The target is a resolvase protein from Bacillota.

Target sequence: MSSVKFGYMRVSTFDQNLDRQEQQLKEVGCEQIFYEKITGTKRDRPELNRMLEFLRPGDTVIVTDLTRLSCSTKDLLEITELIATKGAHLQSLKES

Starting binder sequence: SKEELIEKFKYFLKLAALVFRMMMEHYREAANSGNGEERRWWGEELSDFLYYDSEEIERMLKALQ

Co-folded model of the target and the binder:
């Protein structure tokens, strides 16, 4: 079974780096990129949840930096633990 | 155990400092580029970060007492 690289982006009409984020994720070989539209409450992340449902052991979740995944440290830790529980990996391009 | 809590607290603080620096970098980039709406957006993210992370720090300190 080949491992899959999933990209995750939070999309905002005000983000000046949106095109750069997408290009960086494509360059590292993300087979699928999940785009979370920032609307309504910041707590609703259906695209993140959908991506997590696809995760299998050996897969990798890739973000350009950790603030694109969560801006609460507790929430970030919980997401990181969930990814690890599924046998997958989290990679942040800025922190590598 | 208390030792496990201390190690979790250290890890939490390291990660929080990293996230804070990245959010401040985004805030500064938006401010320097004149993108006032993105600057305000990152300001709201920073406010949420400080609120929720301060609550978690207080909880962890109480658990260590």
């Amino acid at each position: 079974m080949s491992s899959v690289k999933f990209g995750y982006m939070r999309v905002s009409t005000f983000d000046q780096n949106l095109d750069r984020q997408e290009q960086q994720l494509k360059e590292v070989g993300c087979e699928q990129i999940f785009y979370e539209k920032i609307t309504g409450t910041k707590r609703d992340r259906p695209e993140l949840n959908r991506m997590l449902e696809f995760l299998r052991p050996g897969d990798t979740v890739i973000v350009t930096d950790l603030t694109r995944l969560s801006c609460s440290t507790k929430d970030l830790l919980e997401i990181t633990e969930l990814i690890a529980t599924k046998g997958a990996h989290l990679q942040s391009l800025k922190e590598s | 155990s208390k030792e496990e809590l201390i190690e979790k607290f250290k890890y939490f603080l390291k990660l929080a400092a990293l996230v804070f620096r990245m959010m401040m970098e985004h805030y500064r980039e938006a401010a320097n580029s004149g993108n006032g709406e993105e600057r305000r957006w990152w300001g709201e993210e920073l406010s949420d970060f400080l609120y929720y992370d301060s609550e978690e720090i207080e909880r962890m300190l109480k658990a260590l007492q």

All structures and binding effects described here are computed predictions, not experimental measurements.

## Design 1: Position 19

What does V19L do to the starting binder? It brings a predicted gain and becomes the baseline. Val19, in the binder's first helix, only grazes the target's Thr67 and Leu76. Leucine packs against both and also reaches Leu66 and Thr73. The longer side chain probably fills this largely nonpolar patch better, even though the binder's Glu29 and Ser33 lose their hydrogen bonds to the target.

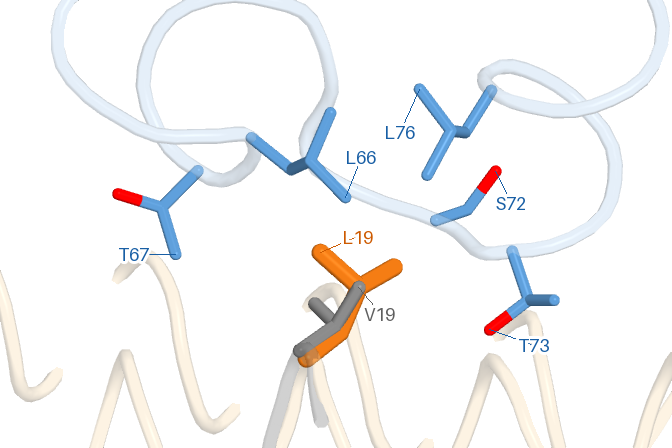
V19L beside the target's Leu66, Thr67, Thr73 and Leu76, with the old side chain gray, the new one orange and target residues blue. Each close-up shows one of several predicted models, with close polar atoms joined by dashes; the text goes by what most predictions agree on, which may be fewer bonds.

## Design 2: Positions 25, 26 and 49

How does E25D/H26S/F49V fare? The predicted loss is large, so the baseline stays. In the first helix, Glu25 forms a salt bridge with the target's Lys94, and His26 hydrogen-bonds to the target's Asp65 and Thr67. Their shorter replacements hold no steady contact. Val49, in the second helix, does pack on the target's Cys71, which phenylalanine only brushed. The missing polar links are the likely cost, though no change is tested alone.

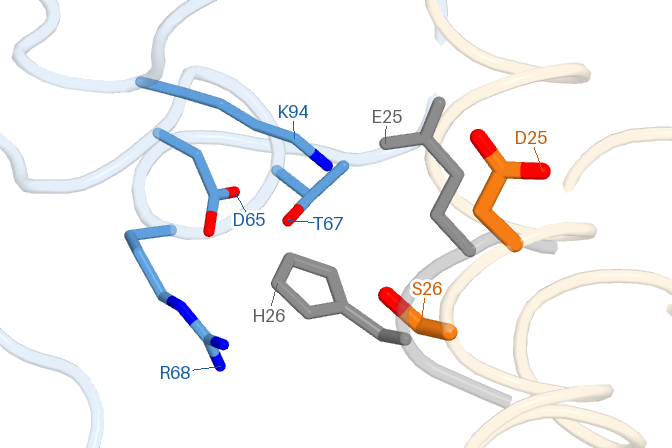
H26S and E25D near the target's Asp65, Thr67 and Lys94.

## Design 3: Positions 23 and 53

What follows from M23T/D53Q? A large predicted loss rules it out. In the baseline, the binder's Met23 packs on the target's Thr67 and Cys71, while Asp53 in the second helix hydrogen-bonds to the target's Thr73, including its backbone. The variant cannot be placed reliably on the target, so its contacts are unknown and either change could be responsible.

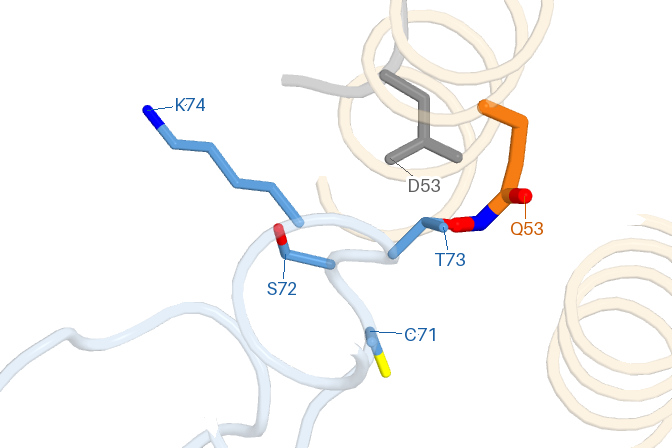
D53Q beside the target's Cys71, Ser72, Thr73 and Lys74.

## Design 4: Position 22

Does M22N alter predicted binding? It makes little difference and is not kept. Met22, in the first helix, packs on the target's Asp65, Leu66, Thr67 and Glu95. Asparagine instead lies against the target's Lys94 and hydrogen-bonds to Glu95. Polar bonding seems to make up for the lost packing at this partly charged site.

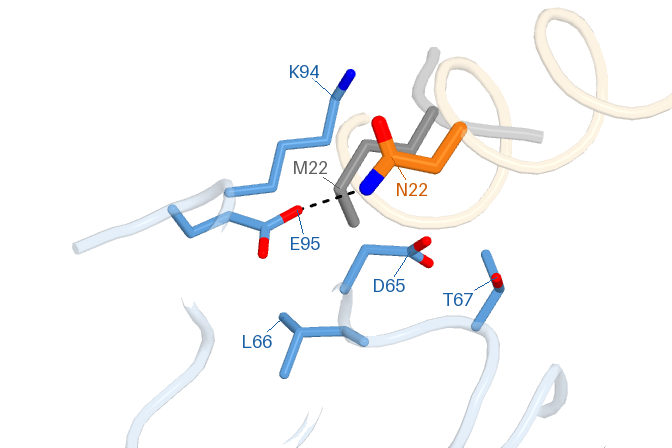
M22N among the target's Asp65, Leu66, Thr67, Lys94 and Glu95.

## Design 5: Positions 8 and 23

What is the effect of K8R/M23K? Predicted binding is about level, and the baseline stands. Binder position 8 has no steady target contact with either side chain. Lys23 keeps methionine's packing on the target's Thr67 and hydrogen-bonds to the backbone of Cys71, but brings a positive charge near the target's Arg10. The bond and the repulsion may offset each other.

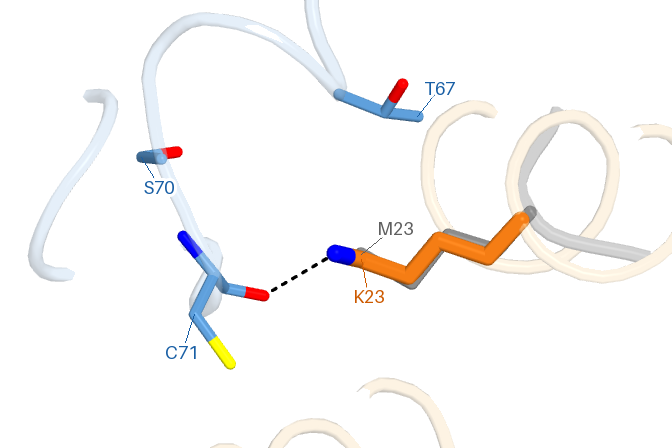
M23K next to the target's Thr67, Ser70 and Cys71.

## Design 6: Positions 37 and 46

What happens with E37G/L46I in the second helix? The result is a large predicted loss, and the pair is dropped. The binder's Glu37 had packed on the target's Phe14, while Leu46 had no steady target contact. With no dependable model of the new complex, contacts cannot explain the result. Glycine and the β-branched isoleucine both favor helices less than the residues they replace, so the binder's own fold may suffer.

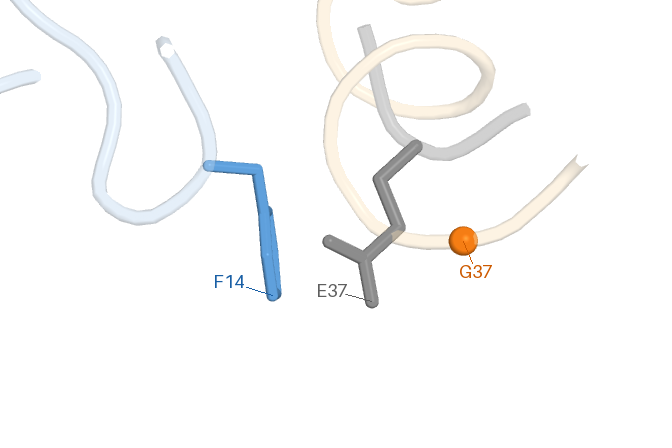
E37G near the target's Phe14, with the variant laid onto the earlier design's pose.

## Design 7: Positions 18, 22 and 37

Where does L18I/M22N/E37G lead? It gives a predicted gain, and all three changes enter the baseline. Ile18 in the first helix packs on the target's Glu95, which leucine only skimmed. The binder's Asn22 trades methionine's broad packing for hydrogen bonds to the target's Lys94 and Glu95, and Gly37 largely lets go of the target's Phe14.

M22N alone was neutral, so the benefit probably involves the other changes or the combination. Since Gly37 is tolerated here, L46I becomes the likelier culprit in design 6.

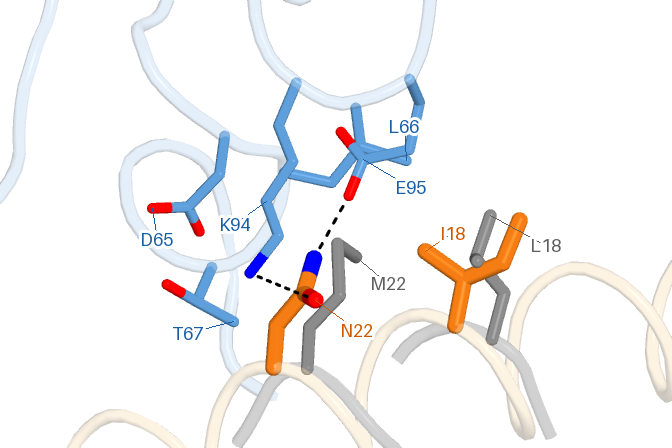
M22N and L18I near the target's Leu66, Lys94 and Glu95.

## Design 8: Positions 12, 38 and 56

How does F12Y/E38R/E56H compare? It shows a predicted loss and is set aside. Tyr12 in the first helix keeps phenylalanine's packing on the target's Thr73 and adds Leu77. In the second helix, Arg38 removes a like-charge pairing with the target's Asp15, but swaps glutamate's hydrogen bonds to the target's Ser12 and Asp15 backbone for one to the Phe14 backbone. The binder's His56 loses glutamate's contact with the target's Lys74. These lost interactions may outweigh the new ones.

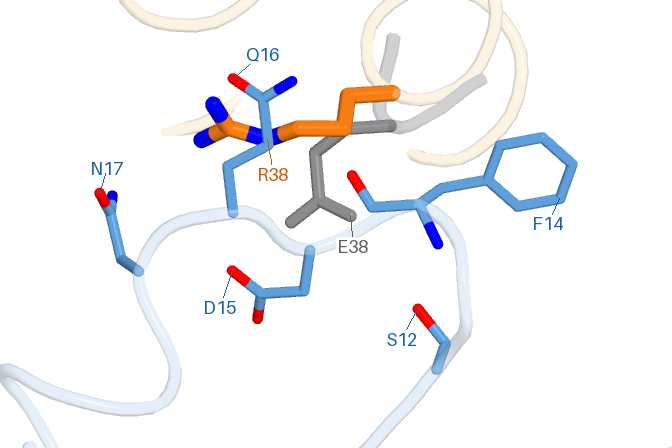
E38R beside the target's Ser12, Phe14, Asp15 and Gln16.

## Design 9: Position 51

Does Y51R matter? The prediction is essentially unchanged, as is the baseline. Neither tyrosine nor arginine at this second-helix position makes steady contact with the target, which probably explains the indifference. The binder's Glu38 loses its hydrogen bond to the target's Asp15 backbone at no evident cost.

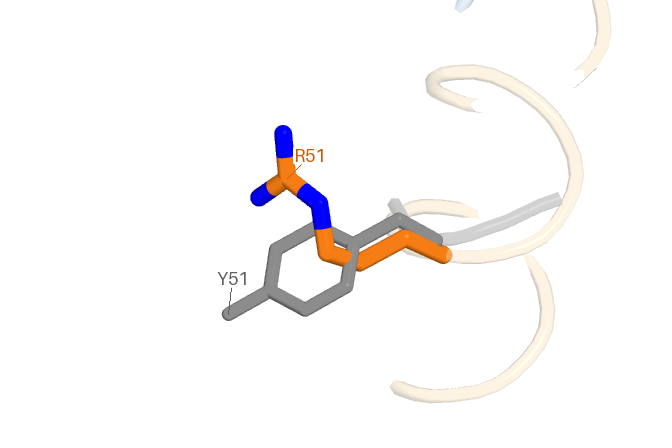
Y51R, with no target residue close enough to be drawn.

## Design 10: Positions 25, 29 and 45

What comes of E25M/E29W/E45G? The predicted loss is large, and none of it is retained. The binder's Glu25 and Glu45 had formed salt bridges with the target's Lys94 and Arg10, respectively, while Glu29 lay at the fringe of the interface. Methionine and glycine cannot make those bridges, and glycine may loosen the second helix. These are only possibilities, because the variant's position on the target is uncertain.

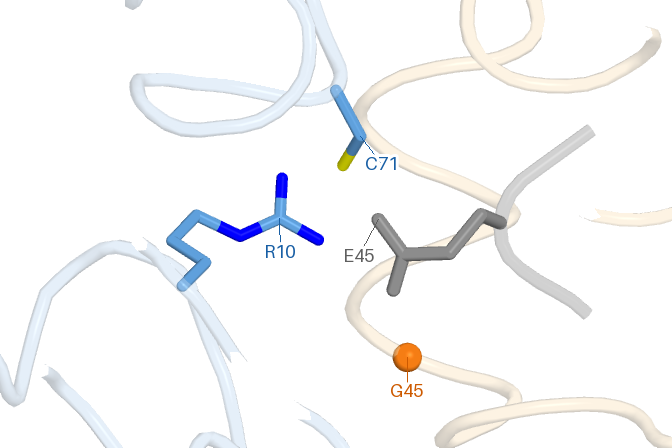
E45G near the target's Arg10 and Cys71, with the variant laid onto the earlier design's pose.

## Design 11: Positions 22, 29 and 37

How does N22R/E29Q/G37L turn out? A predicted loss leaves the baseline in place. The binder's Arg22 replaces asparagine's hydrogen bonds with a salt bridge to the target's Glu95, Gln29 makes no steady contact, and Leu37 packs on the target's Phe14. Meanwhile, the binder's Glu25 loses its bridge to the target's Lys94, and Glu38 its hydrogen bonds to the target's Ser12 and Asp15. The bulkier side chains may be unsettling their neighbors.

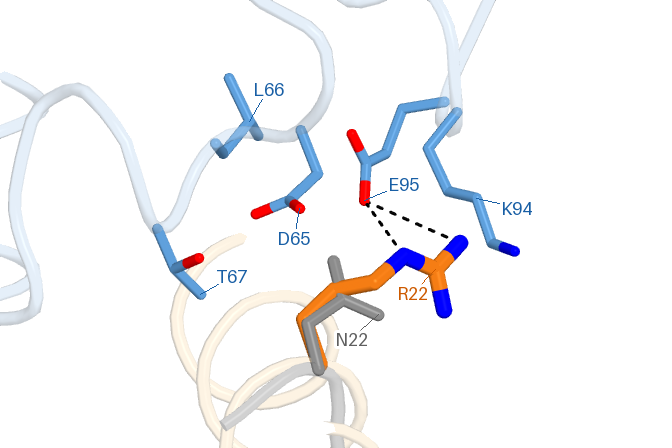
N22R among the target's Thr67, Lys94 and Glu95.

## Design 12: Positions 12 and 15

What does F12L/L15T do in the first helix? It produces a large predicted loss and is discarded. The binder's Leu12 packs on the target's Leu77 instead of Thr73. Thr15 keeps leucine's contacts with the target's Leu76 and Leu77 and adds Thr73. Contacts alone hardly explain the drop, but smaller side chains, one of them polar, may cover this hydrophobic surface less well.

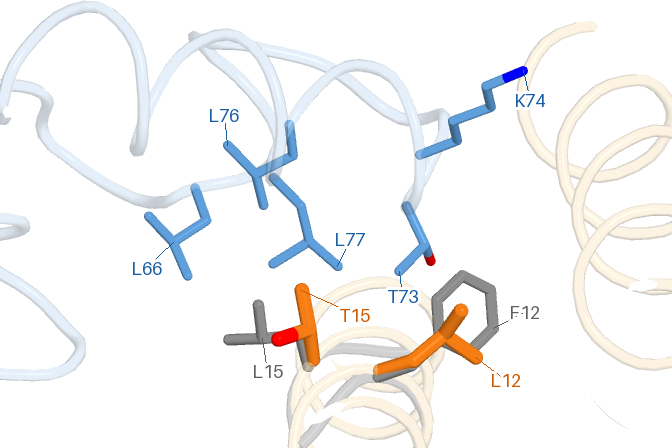
L15T and F12L facing the target's Thr73, Leu76 and Leu77.

## Design 13: Position 37

What about G37V alone? It registers a predicted loss, so glycine stays. Valine packs on the target's Phe14, where glycine made only glancing contact. As in design 11, however, the binder's Glu38 loses its hydrogen bonds to the target's Ser12 and Asp15. Nonpolar bulk here seems to cost more than the packing returns.

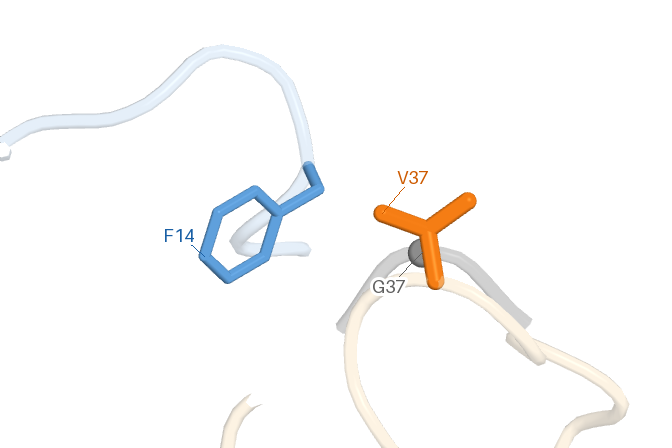
G37V beside the target's Phe14.

## Design 14: Positions 8 and 45

How does K8R/E45N perform? A predicted gain makes it the new baseline. The binder's Arg8, like lysine, has no steady target contact. Asn45 replaces glutamate's salt bridge to the target's Arg10 with a hydrogen bond and still packs on Cys71. Nearby, the binder's Trp41 gains packing on the target's Arg10, and Asp48 on the target's Thr41. The shorter side chain may let the second helix settle more snugly, although a contribution from K8R cannot be excluded.

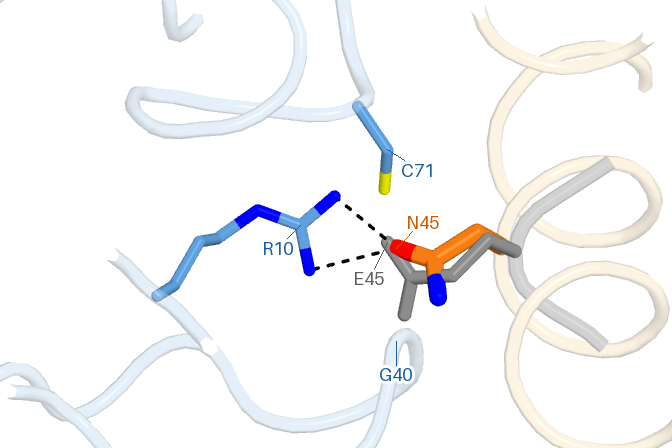
E45N near the target's Arg10, Gly40 and Cys71.

## Design 15: Positions 12, 22 and 38

What results from F12Y/N22R/E38Q? The outcome is a predicted loss, and the baseline holds. The binder's Tyr12 keeps packing on the target's Thr73 but exchanges Leu77 for Lys74. Gln38 retains the hydrogen bond to the target's Ser12, while shedding both the repulsion from Asp15 and the bond to its backbone. The binder's Arg22 again bridges to the target's Glu95, and again Glu25 loses the target's Lys94. That recurrence casts suspicion on arginine without isolating it.

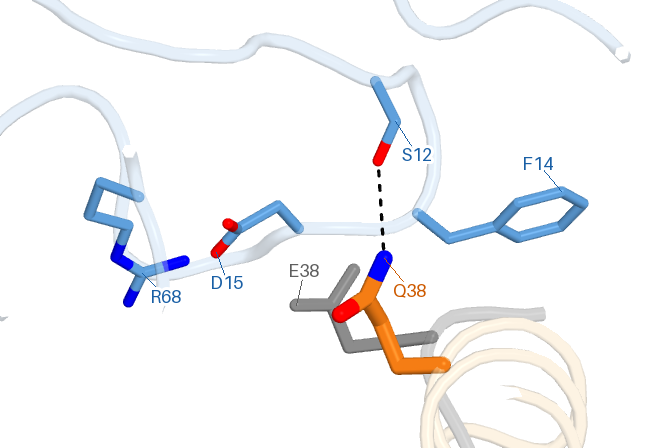
E38Q beside the target's Ser12, Phe14 and Asp15.

## Design 16: Position 19

What does L19N change? It leads to a predicted loss, so leucine remains. The binder's Asn19 hydrogen-bonds to the backbone of the target's Ser70 and Cys71, but gives up leucine's packing on Leu66, Thr67, Thr73 and Leu76. The new bonds apparently do not repay the loss of nonpolar contact.

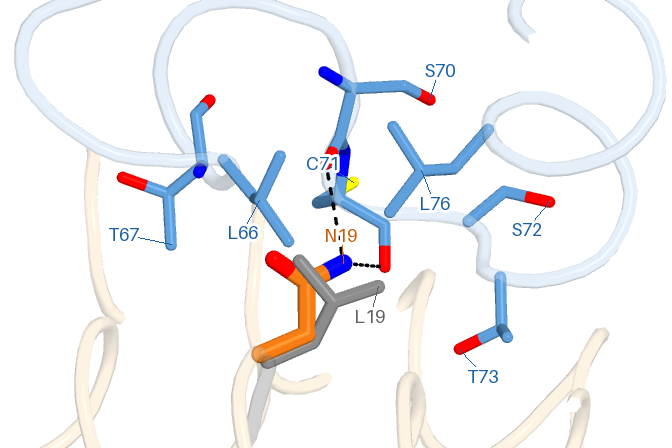
L19N among the target's Leu66, Thr67, Ser70, Cys71, Thr73 and Leu76.

## Design 17: Position 41

How does W41Y fare in the second helix? Here the model predicts a loss, and tryptophan is kept. The binder's Trp41 spreads over the target's Arg10, Val11, Ser12, Ile38 and Thr39 and hydrogen-bonds to the Ile38 backbone. Tyrosine retains only the packing on Ile38, and the binder's Asn45 loses its bond to the target's Arg10. The site appears to suit the broad indole ring and its NH donor.

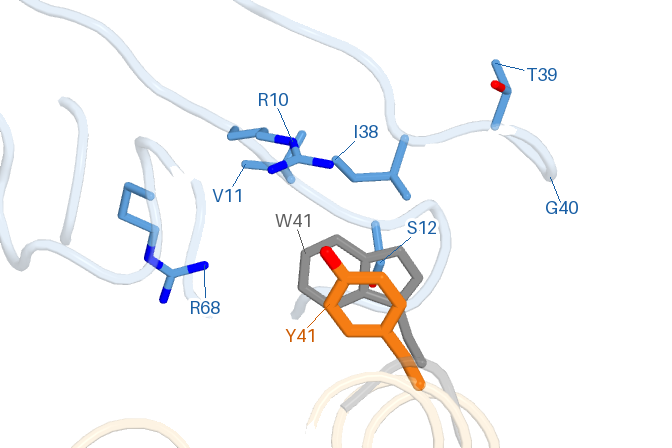
W41Y against the target's Arg10, Val11, Ser12, Ile38 and Thr39.

## Design 18: Positions 19, 38 and 59

What is the outcome of L19E/E38A/R59K? It is rejected with a large predicted loss. The binder's Glu19 keeps much of leucine's packing and hydrogen-bonds to the target's Thr67 backbone, but puts a charge against Leu66 and Leu76. Ala38 forfeits the hydrogen bonds to the target's Ser12 and Asp15, while binder position 59 has no steady contact before or after. Burying a charge and losing those bonds could both contribute.

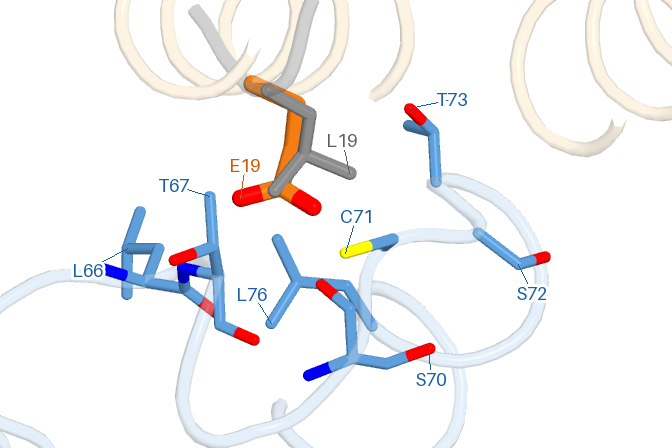
L19E among the target's Leu66, Thr67, Thr73 and Leu76.

## What the predictions favor

The best overall is design 14, which carries K8R/L18I/V19L/M22N/E37G/E45N. It has a confidently modelled interface and a large predicted gain over the start.

Final binder sequence: SKEELIERFKYFLKLAAILFRNMMEHYREAANSGNGGERRWWGENLSDFLYYDSEEIERMLKALQ

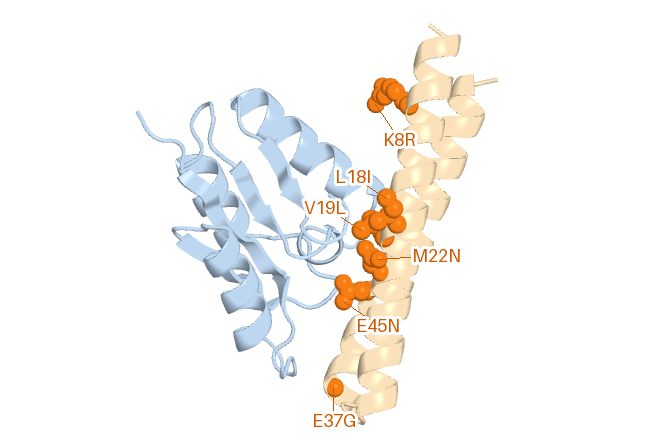
The final complex, with the target pale blue, the binder pale orange and side chains that differ from the start as orange spheres.

On the binder's first helix, the predictions favor sizeable nonpolar side chains, Phe12, Leu15 and Leu19, over the target's patch of Leu66, Thr73, Leu76 and Leu77. Leucine at 19 has direct support, outperforming both valine and asparagine. Beside this patch, the binder's Asn22 and Glu25 offer polar partners to the target's Lys94, and His26 to the target's Asp65 and Thr67, though methionine also serves at 22.

On the second helix, the predictions favor Trp41 across the target's Arg10 to Ser12 and Ile38, with a small residue at 37. The best design also uses hydrogen-bonding side chains at binder positions 38, 45 and 53, which meet the target's Ser12, Arg10 and Thr73, respectively. Their individual importance is less certain, since they were only changed in combinations.

The predictions argue against polar or charged residues at binder position 19, tyrosine at 41 and nonpolar bulk at 37. More tentatively, they disfavor arginine at 22 and shorter side chains at 12, 15, 25 and 26. A new contact offers little when it displaces good ones nearby.